# Designing a minibinder for a PNPOx-like domain, one variant at a time

The target is a bacterial pyridoxamine 5'-phosphate oxidase N-terminal domain-containing protein. The binder is an 83-residue minibinder. Every structure and every outcome below was computed, not measured, so the predicted effects on binding may be mistaken.

Target sequence: MTMVLPDNVKKFLSKPNFAVVATVSPSGRPQATPVWFMLDGDDILINTAKGRVKLRNLHANPRVSLAIVDRDNPYAYVQIQGTVTGFDEKNGARDIDRLSVRYRGEKYNYQSGNTPADRVSVRIKPTGFSGIR

Starting binder sequence: GDDFDFDFSNSSEAAEIIRIAEAVALEVIASAASDDEGSEENDEKNFEELVAEFHRLFKEGGPEALAEFVKKVFDVDVFKDFN

Folding the sequences together gives this model.
Amino acid sequence: MTMVLPDNVKKFLSKPNFAVVATVSPSGRPQATPVWFMLDGDDILINTAKGRVKLRNLHANPRVSLAIVDRDNPYAYVQIQGTVTGFDEKNGARDIDRLSVRYRGEKYNYQSGNTPADRVSVRIKPTGFSGIR
Amino acid sequence: GDDFDFDFSNSSEAAEIIRIAEAVALEVIASAASDDEGSEENDEKNFEELVAEFHRLFKEGGPEALAEFVKKVFDVDVFKDFN
Repeated sequence: MTMVLPDNVKKFLSKPNFAVVATVSPSGRPQATPVWFMLDGDDILINTAKGRVKLRNLHANPRVSLAIVDRDNPYAYVQIQGTVTGFDEKNGARDIDRLSVRYRGEKYNYQSGNTPADRVSVRIKPTGFSGIR
Repeated sequence: GDDFDFDFSNSSEAAEIIRIAEAVALEVIASAASDDEGSEENDEKNFEELVAEFHRLFKEGGPEALAEFVKKVFDVDVFKDFN
């Protein structure tokens, strides 16, 4: 069941802390990997590339967890449970640029093996949270 | 840096490895809790012990030592697996 995150949680998520996203393979193997994230209304957006294990996992199982620890207070953290509601290849390059500006103050610097056409935005609708109150 | 979204040459980003390691531990502990007797008190104690270990590793061997531990113990390559 989906939910709207409380304002205090959204305020915590407004800071550009790094997140770790947990996904599950078709065989049940968990994977936890670091990502940039941003809020889009009541949803969370992350961005990845075609060919990544996390993207294949989310296509097979849309259940996802995010863990975020505050860079300035290691005892302030949140875990968010969610479900993927969309994969957006059309706006993938736009969104990694938006994330790059949020975290580094500049547009995304593409490295070898990574092109704008490879970027995919993943929309996550929260279903629960734990941690700060 | 060069091929990665995470760069140890930036000292503020290098320190973020600790927060990434802590977030990985949170997800690993959460994943394990559904299999066993696991109590919330036991999980909180395990997390606190991991946090202490991450800070010790970072202090003793810098960000590379912690990144290596995270890769060995949690199978996460913070450079290649970022985004």

In the starting model, the binder gripped the target with three regions. Its first helix lay across target strands. There, binder Leu26 packed on target Ala67 and Tyr77, and binder Glu27 hydrogen-bonded to target Ser65 and the backbone of target Ala67. Near the binder's N-terminus, Asp5 and Glu13 engaged target Arg104. At the other end, the C-terminal loop placed Phe82 against target Phe18, Pro34, Val35 and Trp36, while Asn83 made several hydrogen bonds.

Each variant was built on the best design so far and replaced it only if it ranked better.

## 1. E13Q + E16A + R19E + E22K

These four substitutions changed charged residues along the binder's first helix. The variant ranked worse, so the starting design stayed in place. Glu13 and Glu16 had formed salt bridges with target Arg104 and Arg71, and both were lost. Ala16 still packed on target Phe18 and Arg71. Glu19 kept contact with target Val69 and Arg71 but lost the arginine's hydrogen bond to the backbone of target Asp70. Lys22 gained packing on target Val69. Lost charge pairing probably contributed, though the four effects cannot be separated.

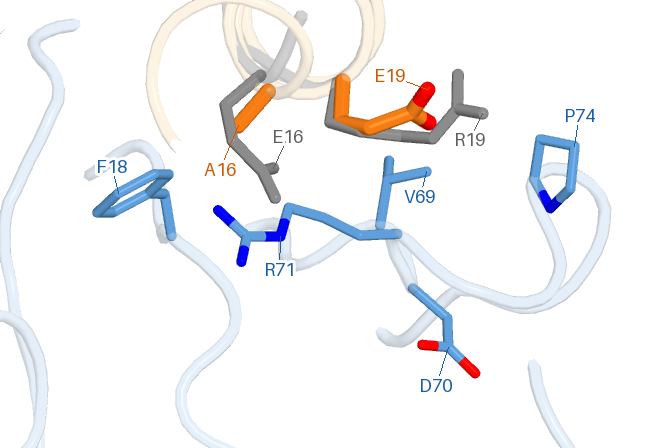
Binder substitutions R19E and E16A near target Phe18, Val69, Asp70, Arg71 and Pro74, with old side chains gray, new ones orange and target residues blue. Only one of the repeated predictions is pictured each time, with dashes for its possible hydrogen bonds; the text counts only contacts that most of the models share.

## 2. D3S + S12A + I20L + L26S

Here one substitution fell in the N-terminal loop and three in the first helix. The variant was far inferior by the score, and the best design so far was unchanged. Asp3 and Ser12 had made only marginal contact. Ile20 had packed on target Phe18 and Pro34, and Leu26 on target Ala67 and Tyr77. The model found no reliable placement for the variant, so its new contacts are unknown. Serine is smaller and more polar than leucine, which probably weakened the greasy packing at position 26.

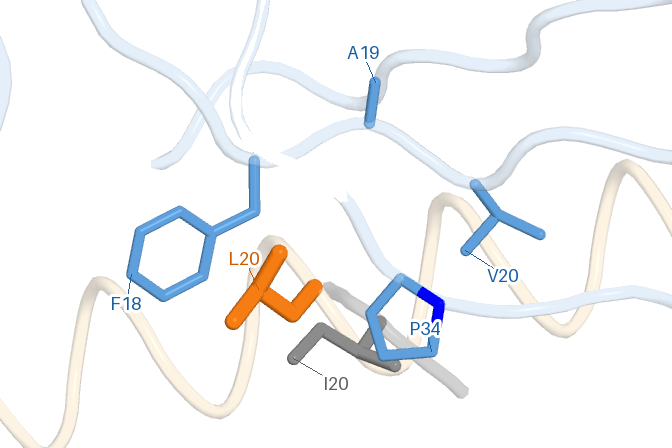
Binder substitution I20L, laid onto the earlier design's pose, near target Phe18, Ala19, Val20 and Pro34.

## 3. E16I + E27R

Both substitutions replaced a glutamate on the helix face toward the target. This variant underperformed by a wide margin in silico and was not carried forward. Glu16 had paired with target Arg71. Glu27 had packed on target Ala22, Ser65 and Ala67 while hydrogen-bonding to Ser65 and the backbone of Ala67. No trustworthy pose emerged to show what replaced those contacts. Arginine is longer and oppositely charged, so it was probably a poor substitute for Glu27, but E16I may also have contributed.

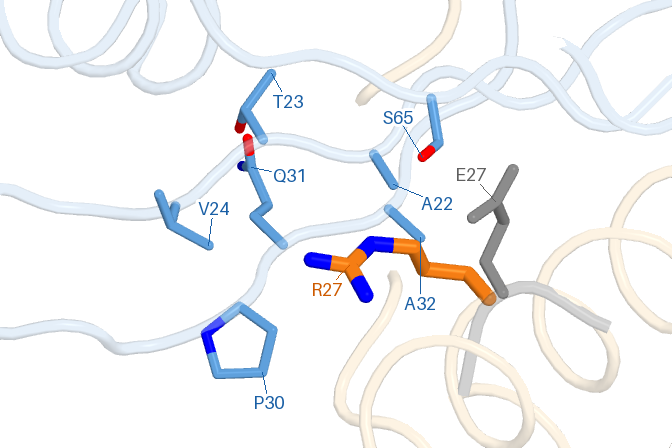
Binder substitution E27R near target Ala22, Thr23, Val24, Pro30, Gln31, Ala32 and Ser65.

## 4. E16I + V78F + F82L + N83L

E16I returned, now with three changes in the C-terminal loop. The variant ranked far worse, leaving the best design so far as it was. Val78 had only grazed target Pro34, but Phe82 had packed on target Phe18, Pro34, Val35 and Trp36. Asn83 had combined backbone hydrogen bonds with one from its side chain to the backbone of target Trp36. The variant's pose was too uncertain to interpret. A leucine side chain cannot hydrogen-bond, so losing asparagine's polar group is one likely cost.

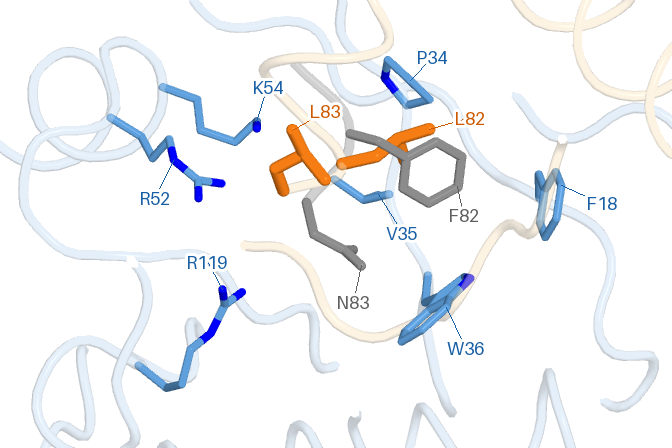
Binder substitutions N83L and F82L, laid onto the earlier design's pose, near target Phe18, Pro34, Val35, Trp36, Arg52, Lys54 and Arg119.

## 5. A30M + V78A

One substitution enlarged a helix residue, and the other trimmed a loop residue. Together they ranked worse, and neither was kept. Met30 packed on target Tyr77 and Gln79, where alanine had made only slight contact. Ala78 still brushed target Pro34, along with Ala32 and Thr33. Elsewhere, binder Asp5 lost its hydrogen bond to target Tyr108, and Asp81 lost its packing on target Thr33. With contacts both gained and lost, the model gives no clear reason for the result.

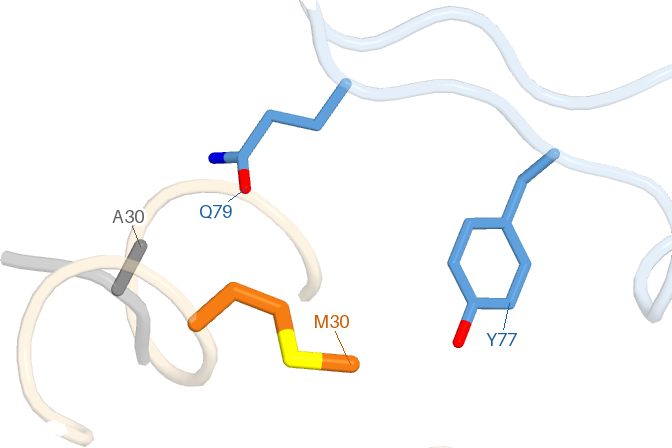
Binder substitution A30M near target Tyr77 and Gln79.

## 6. R19K + E27D

Both substitutions preserved charge while changing the side chain. The variant was nevertheless far inferior by the score, and the best design so far held its place. Arg19 had packed on target Val69, Arg71 and Pro74 and hydrogen-bonded to the backbone of Asp70. Glu27 had its hydrogen bonds to target Ser65 and Ala67. The resulting pose could not be trusted. Aspartate is shorter than glutamate, so it may not have reached the same partners, though R19K could also have mattered.

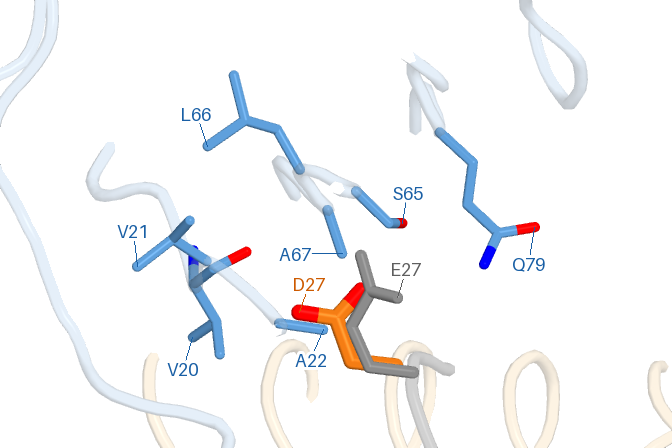
Binder substitution E27D near target Val20, Val21, Ala22, Ser65, Leu66, Ala67 and Gln79.

## 7. A23W + D81Y

A23W put a large aromatic residue on the first helix, while D81Y changed the C-terminal loop. The variant ranked far worse and was set aside. Ala23 had packed on target Val20 and Ala67. Asp81 had touched target Thr33 and used its backbone to hydrogen-bond to Lys54. The new arrangement remained unresolved. Tryptophan's bulk was probably hard to fit where alanine had sat close to the target, but D81Y was not tested separately.

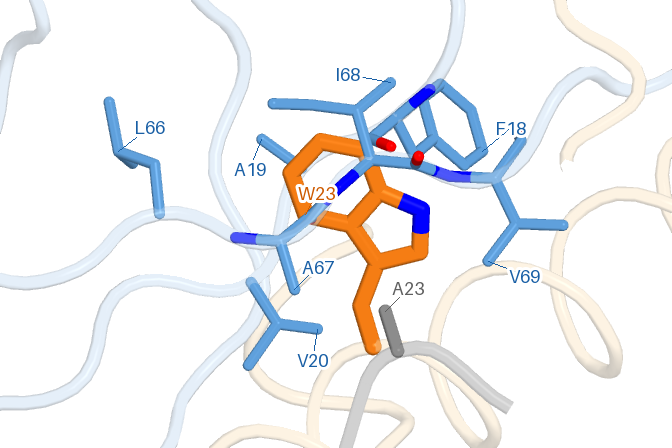
Binder substitution A23W, laid onto the earlier design's pose, near target Phe18, Ala19, Val20, Leu66, Ala67, Ile68 and Val69.

## 8. S12D + A23I

Position 23 changed again, this time to a branched aliphatic residue, alongside S12D near the start of the helix. In silico, the variant underperformed badly, so both residues reverted. Ser12 had made only faint contact with target Arg71, whereas Ala23 had packed on target Val20 and Ala67. The model again gave no dependable contacts. Isoleucine is greasy but larger than alanine, and its size is a plausible problem.

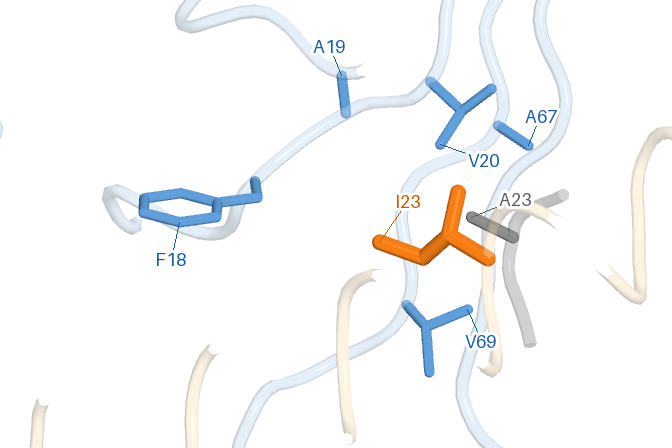
Binder substitution A23I, introduced with S12D, near target Phe18, Ala19, Val20, Ala67 and Val69.

## 9. G1P + A23I

A23I was tried with a different partner, a proline at the binder's first residue. This pairing also ranked far worse, and the best design so far remained unchanged. Gly1 had made only slight contact with target Gln111. As before, the interface could not be placed confidently. Two poor results with different partners strengthen the suspicion that isoleucine is too large at position 23, without proving it.

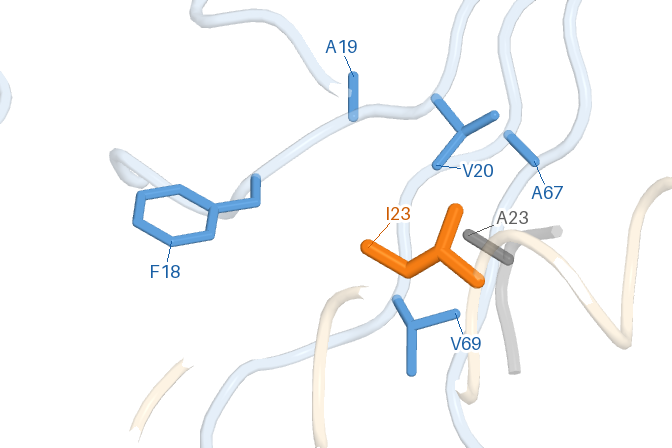
Binder substitution A23I, introduced with G1P, near target Phe18, Ala19, Val20, Ala67 and Val69.

## 10. S9G + A15G + V24I + F47Y

Two substitutions introduced glycine at positions without steady target contact, V24I enlarged a helix residue, and F47Y added a hydroxyl on the second helix. The variant ranked better and became the best design so far. Ile24 kept valine's packing on target Val20. Tyr47 packed on target Pro74, Tyr75 and Tyr77 and hydrogen-bonded to the backbone of Pro74, whereas Phe47 had barely met Tyr77. Binder Asp5 lost its hydrogen bond to target Tyr108. The added polar group at position 47 may have helped, but the four substitutions were not separated.

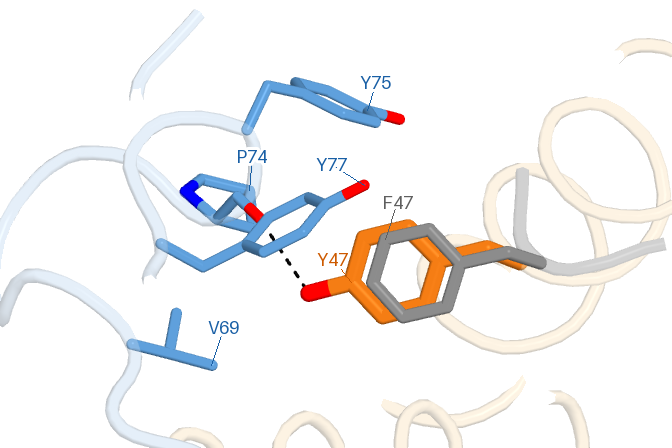
Binder substitution F47Y near target Val69, Pro74, Tyr75 and Tyr77.

## 11. F6I + L26F

These substitutions exchanged aromatic and aliphatic residues in the N-terminal loop and first helix. The variant was inferior by the score and was not adopted. Ile6 gained packing on target Phe18. Phe26 still packed on target Ala67, Tyr77 and Gln79, but the backbone hydrogen bond from position 26 to Gln79 disappeared. Asp5 regained contact with target Tyr108, while Tyr47 lost its packing on Tyr77. Phenylalanine's larger ring may suit position 26 less well than leucine, although F6I clouds that reading.

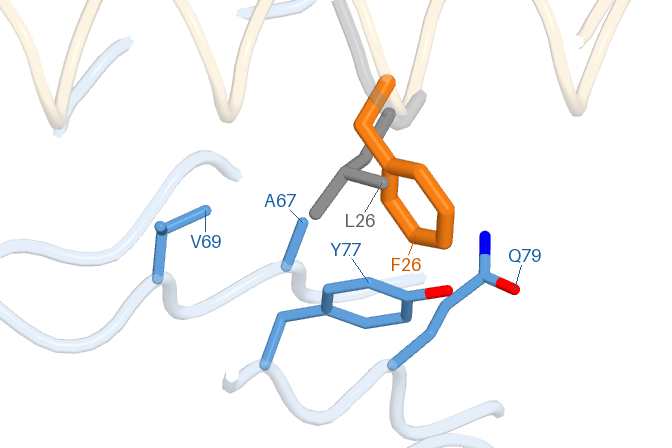
Binder substitution L26F near target Ala67, Val69, Tyr77 and Gln79.

## 12. A23K + L26P + A30P + Y47F

Three changes fell in the first helix, two of them to proline, and Y47F removed the hydroxyl on the second. The variant ranked far worse, so all four were dropped. Before the change, Leu26 had packed on target Ala67, Tyr77 and Gln79, and Tyr47 had hydrogen-bonded to the backbone of Pro74. No secure binding arrangement was predicted afterward. Proline commonly disrupts helices, making the two prolines a likely part of the problem.

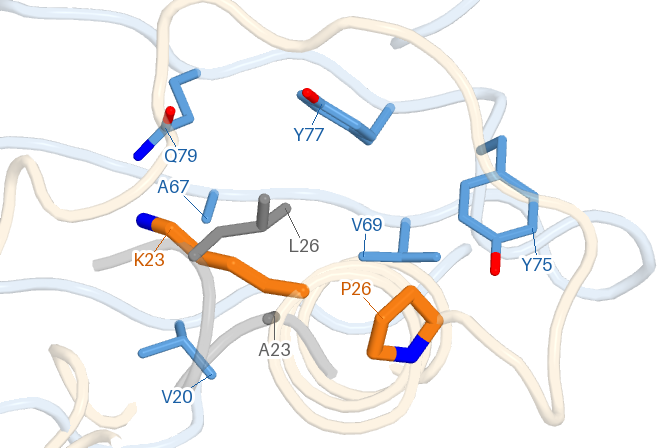
Binder substitutions L26P and A23K, laid onto the earlier design's pose, near target Val20, Ala67, Val69, Tyr75, Tyr77 and Gln79.

## 13. F82L + N83I

This variant changed only the last two binder residues. It ranked far worse, and the best design so far stayed put. This time the new contacts could be read. Leu82 kept its packing on target Phe18 and Pro34 but lost Val35 and Trp36. Ile83 kept the backbone pairing with Pro34, yet lost the side-chain hydrogen bond to the backbone of Trp36 and backbone bonds to Thr48 and Lys54. Losing aromatic packing and polar contacts together probably hurt.

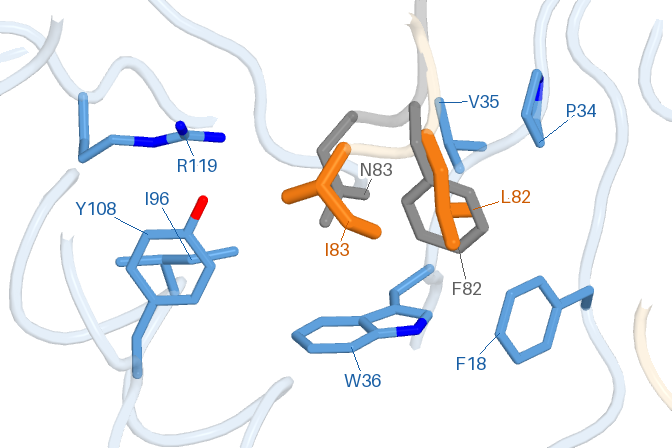
Binder substitutions N83I and F82L near target Phe18, Pro34, Val35, Trp36, Ile96, Tyr108 and Arg119.

## 14. E16A + A23G

Both substitutions reduced side chains on the first helix. The variant outperformed the best design so far in silico and replaced it. Ala16 gave up the salt bridge with target Arg71 but still packed on Phe18. Gly23 made only light contact with target Val20, Ala67 and Val69. Elsewhere, Asp5 regained its hydrogen bond and packing with target Tyr108, and Glu27 gained a hydrogen bond to Gln79. These gains may have offset the losses, but neither substitution can be credited alone.

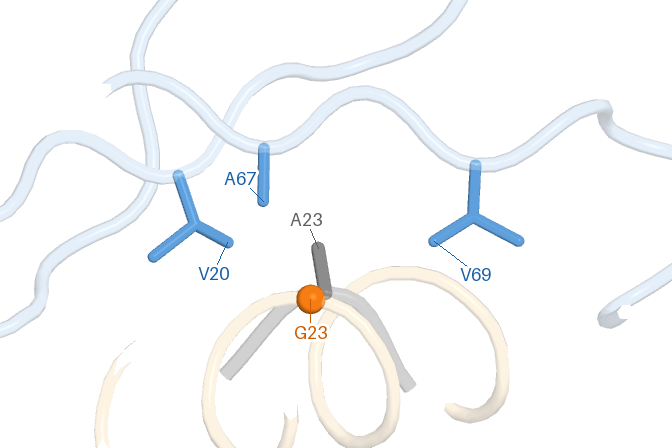
Binder substitution A23G near target Val20, Ala67 and Val69.

## 15. D3R + F4L + D7I + E27T

Three substitutions altered the N-terminal loop, and E27T shortened a key helix side chain. The variant ranked worse and was not retained. Thr27 lost glutamate's hydrogen bonds to target Ser65, Gln79 and the backbone of Ala67, leaving only light contacts. Arg3 lost the packing on target Gln111, and Asp5 lost its contacts with Trp36 and Tyr108. Phe6 and Phe8 gained packing on Gln111 and Phe18, respectively. Threonine's shorter, uncharged side chain probably could not replace Glu27's interactions.

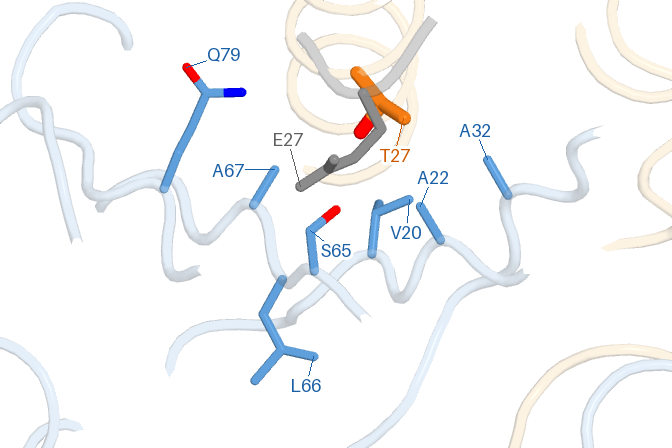
Binder substitution E27T near target Val20, Ala22, Ala32, Ser65, Leu66, Ala67 and Gln79.

## 16. F8L + R19A

F8L changed a loop residue without steady target contact, while R19A cut back a long helix side chain. The variant ranked better and was carried forward. Ala19 kept packing on target Val69 but lost Asp70, Arg71 and Pro74, including hydrogen bonds to the backbones of Asp70 and Arg71. Binder Glu22 gained packing on Val69. Since more contacts were lost than gained, the model's contacts do not explain the improvement.

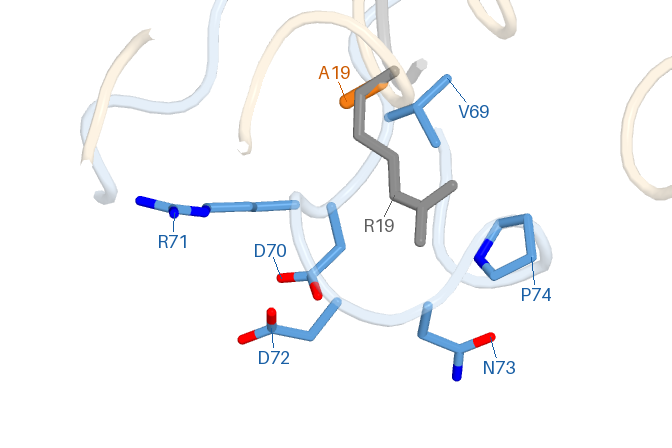
Binder substitution R19A near target Val69, Asp70, Arg71, Asp72, Asn73 and Pro74.

## The overall best design

That last variant was the overall best, and it ranked far better than the starting design. It combined F8L, S9G, A15G, E16A, R19A, A23G, V24I and F47Y, and its interface was predicted with confidence.

Final binder sequence: GDDFDFDLGNSSEAGAIIAIAEGIALEVIASAASDDEGSEENDEKNYEELVAEFHRLFKEGGPEALAEFVKKVFDVDVFKDFN

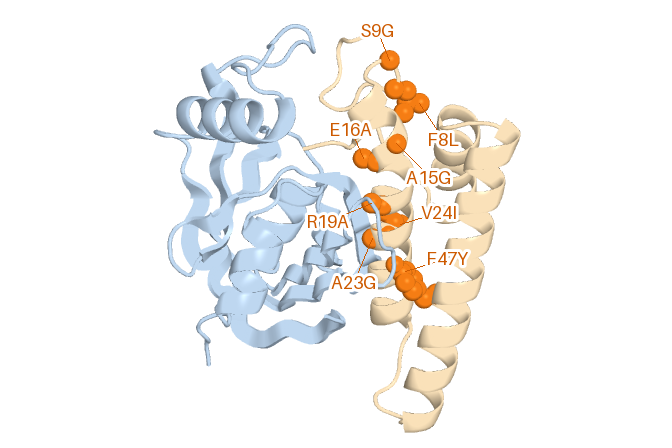
The whole final complex, with the target pale blue, the binder pale orange and side chains that differ from the start shown as orange spheres.

## What this target wants from a binder

The predictions favor a helix that sits close to the target's strands. Binder position 23 should stay small: glycine appeared in a better-ranked variant, while tryptophan, isoleucine and lysine all appeared in far worse ones. Position 26 favors leucine, which packs on target Ala67 and Tyr77. Serine, phenylalanine and proline all came in variants that lost ground. Position 27 favors glutamate, with its hydrogen bonds to target Ser65 and Ala67. Arginine, aspartate and threonine each accompanied a decline.

At the C-terminus, the predictions favor keeping Phe82 against target Phe18, Pro34, Val35 and Trp36, and Asn83 for its hydrogen bonds. Aliphatic replacements fared badly, but the two positions were always changed together. On the second helix, tyrosine at position 47 looks promising beside target Pro74 and Tyr75.

Charge needs more care. Keeping Glu13 opposite target Arg104 is reasonable, though its loss was tested only within a group. Alanine at positions 16 and 19 was compatible with better rankings despite lost polar contacts, so more contacts did not always mean a better prediction. Above all, avoid bulk at position 23, proline within the first helix, and the loss of polar groups at positions 27 and 83. Because most substitutions were tested in combination, these remain preferences to test, not rules.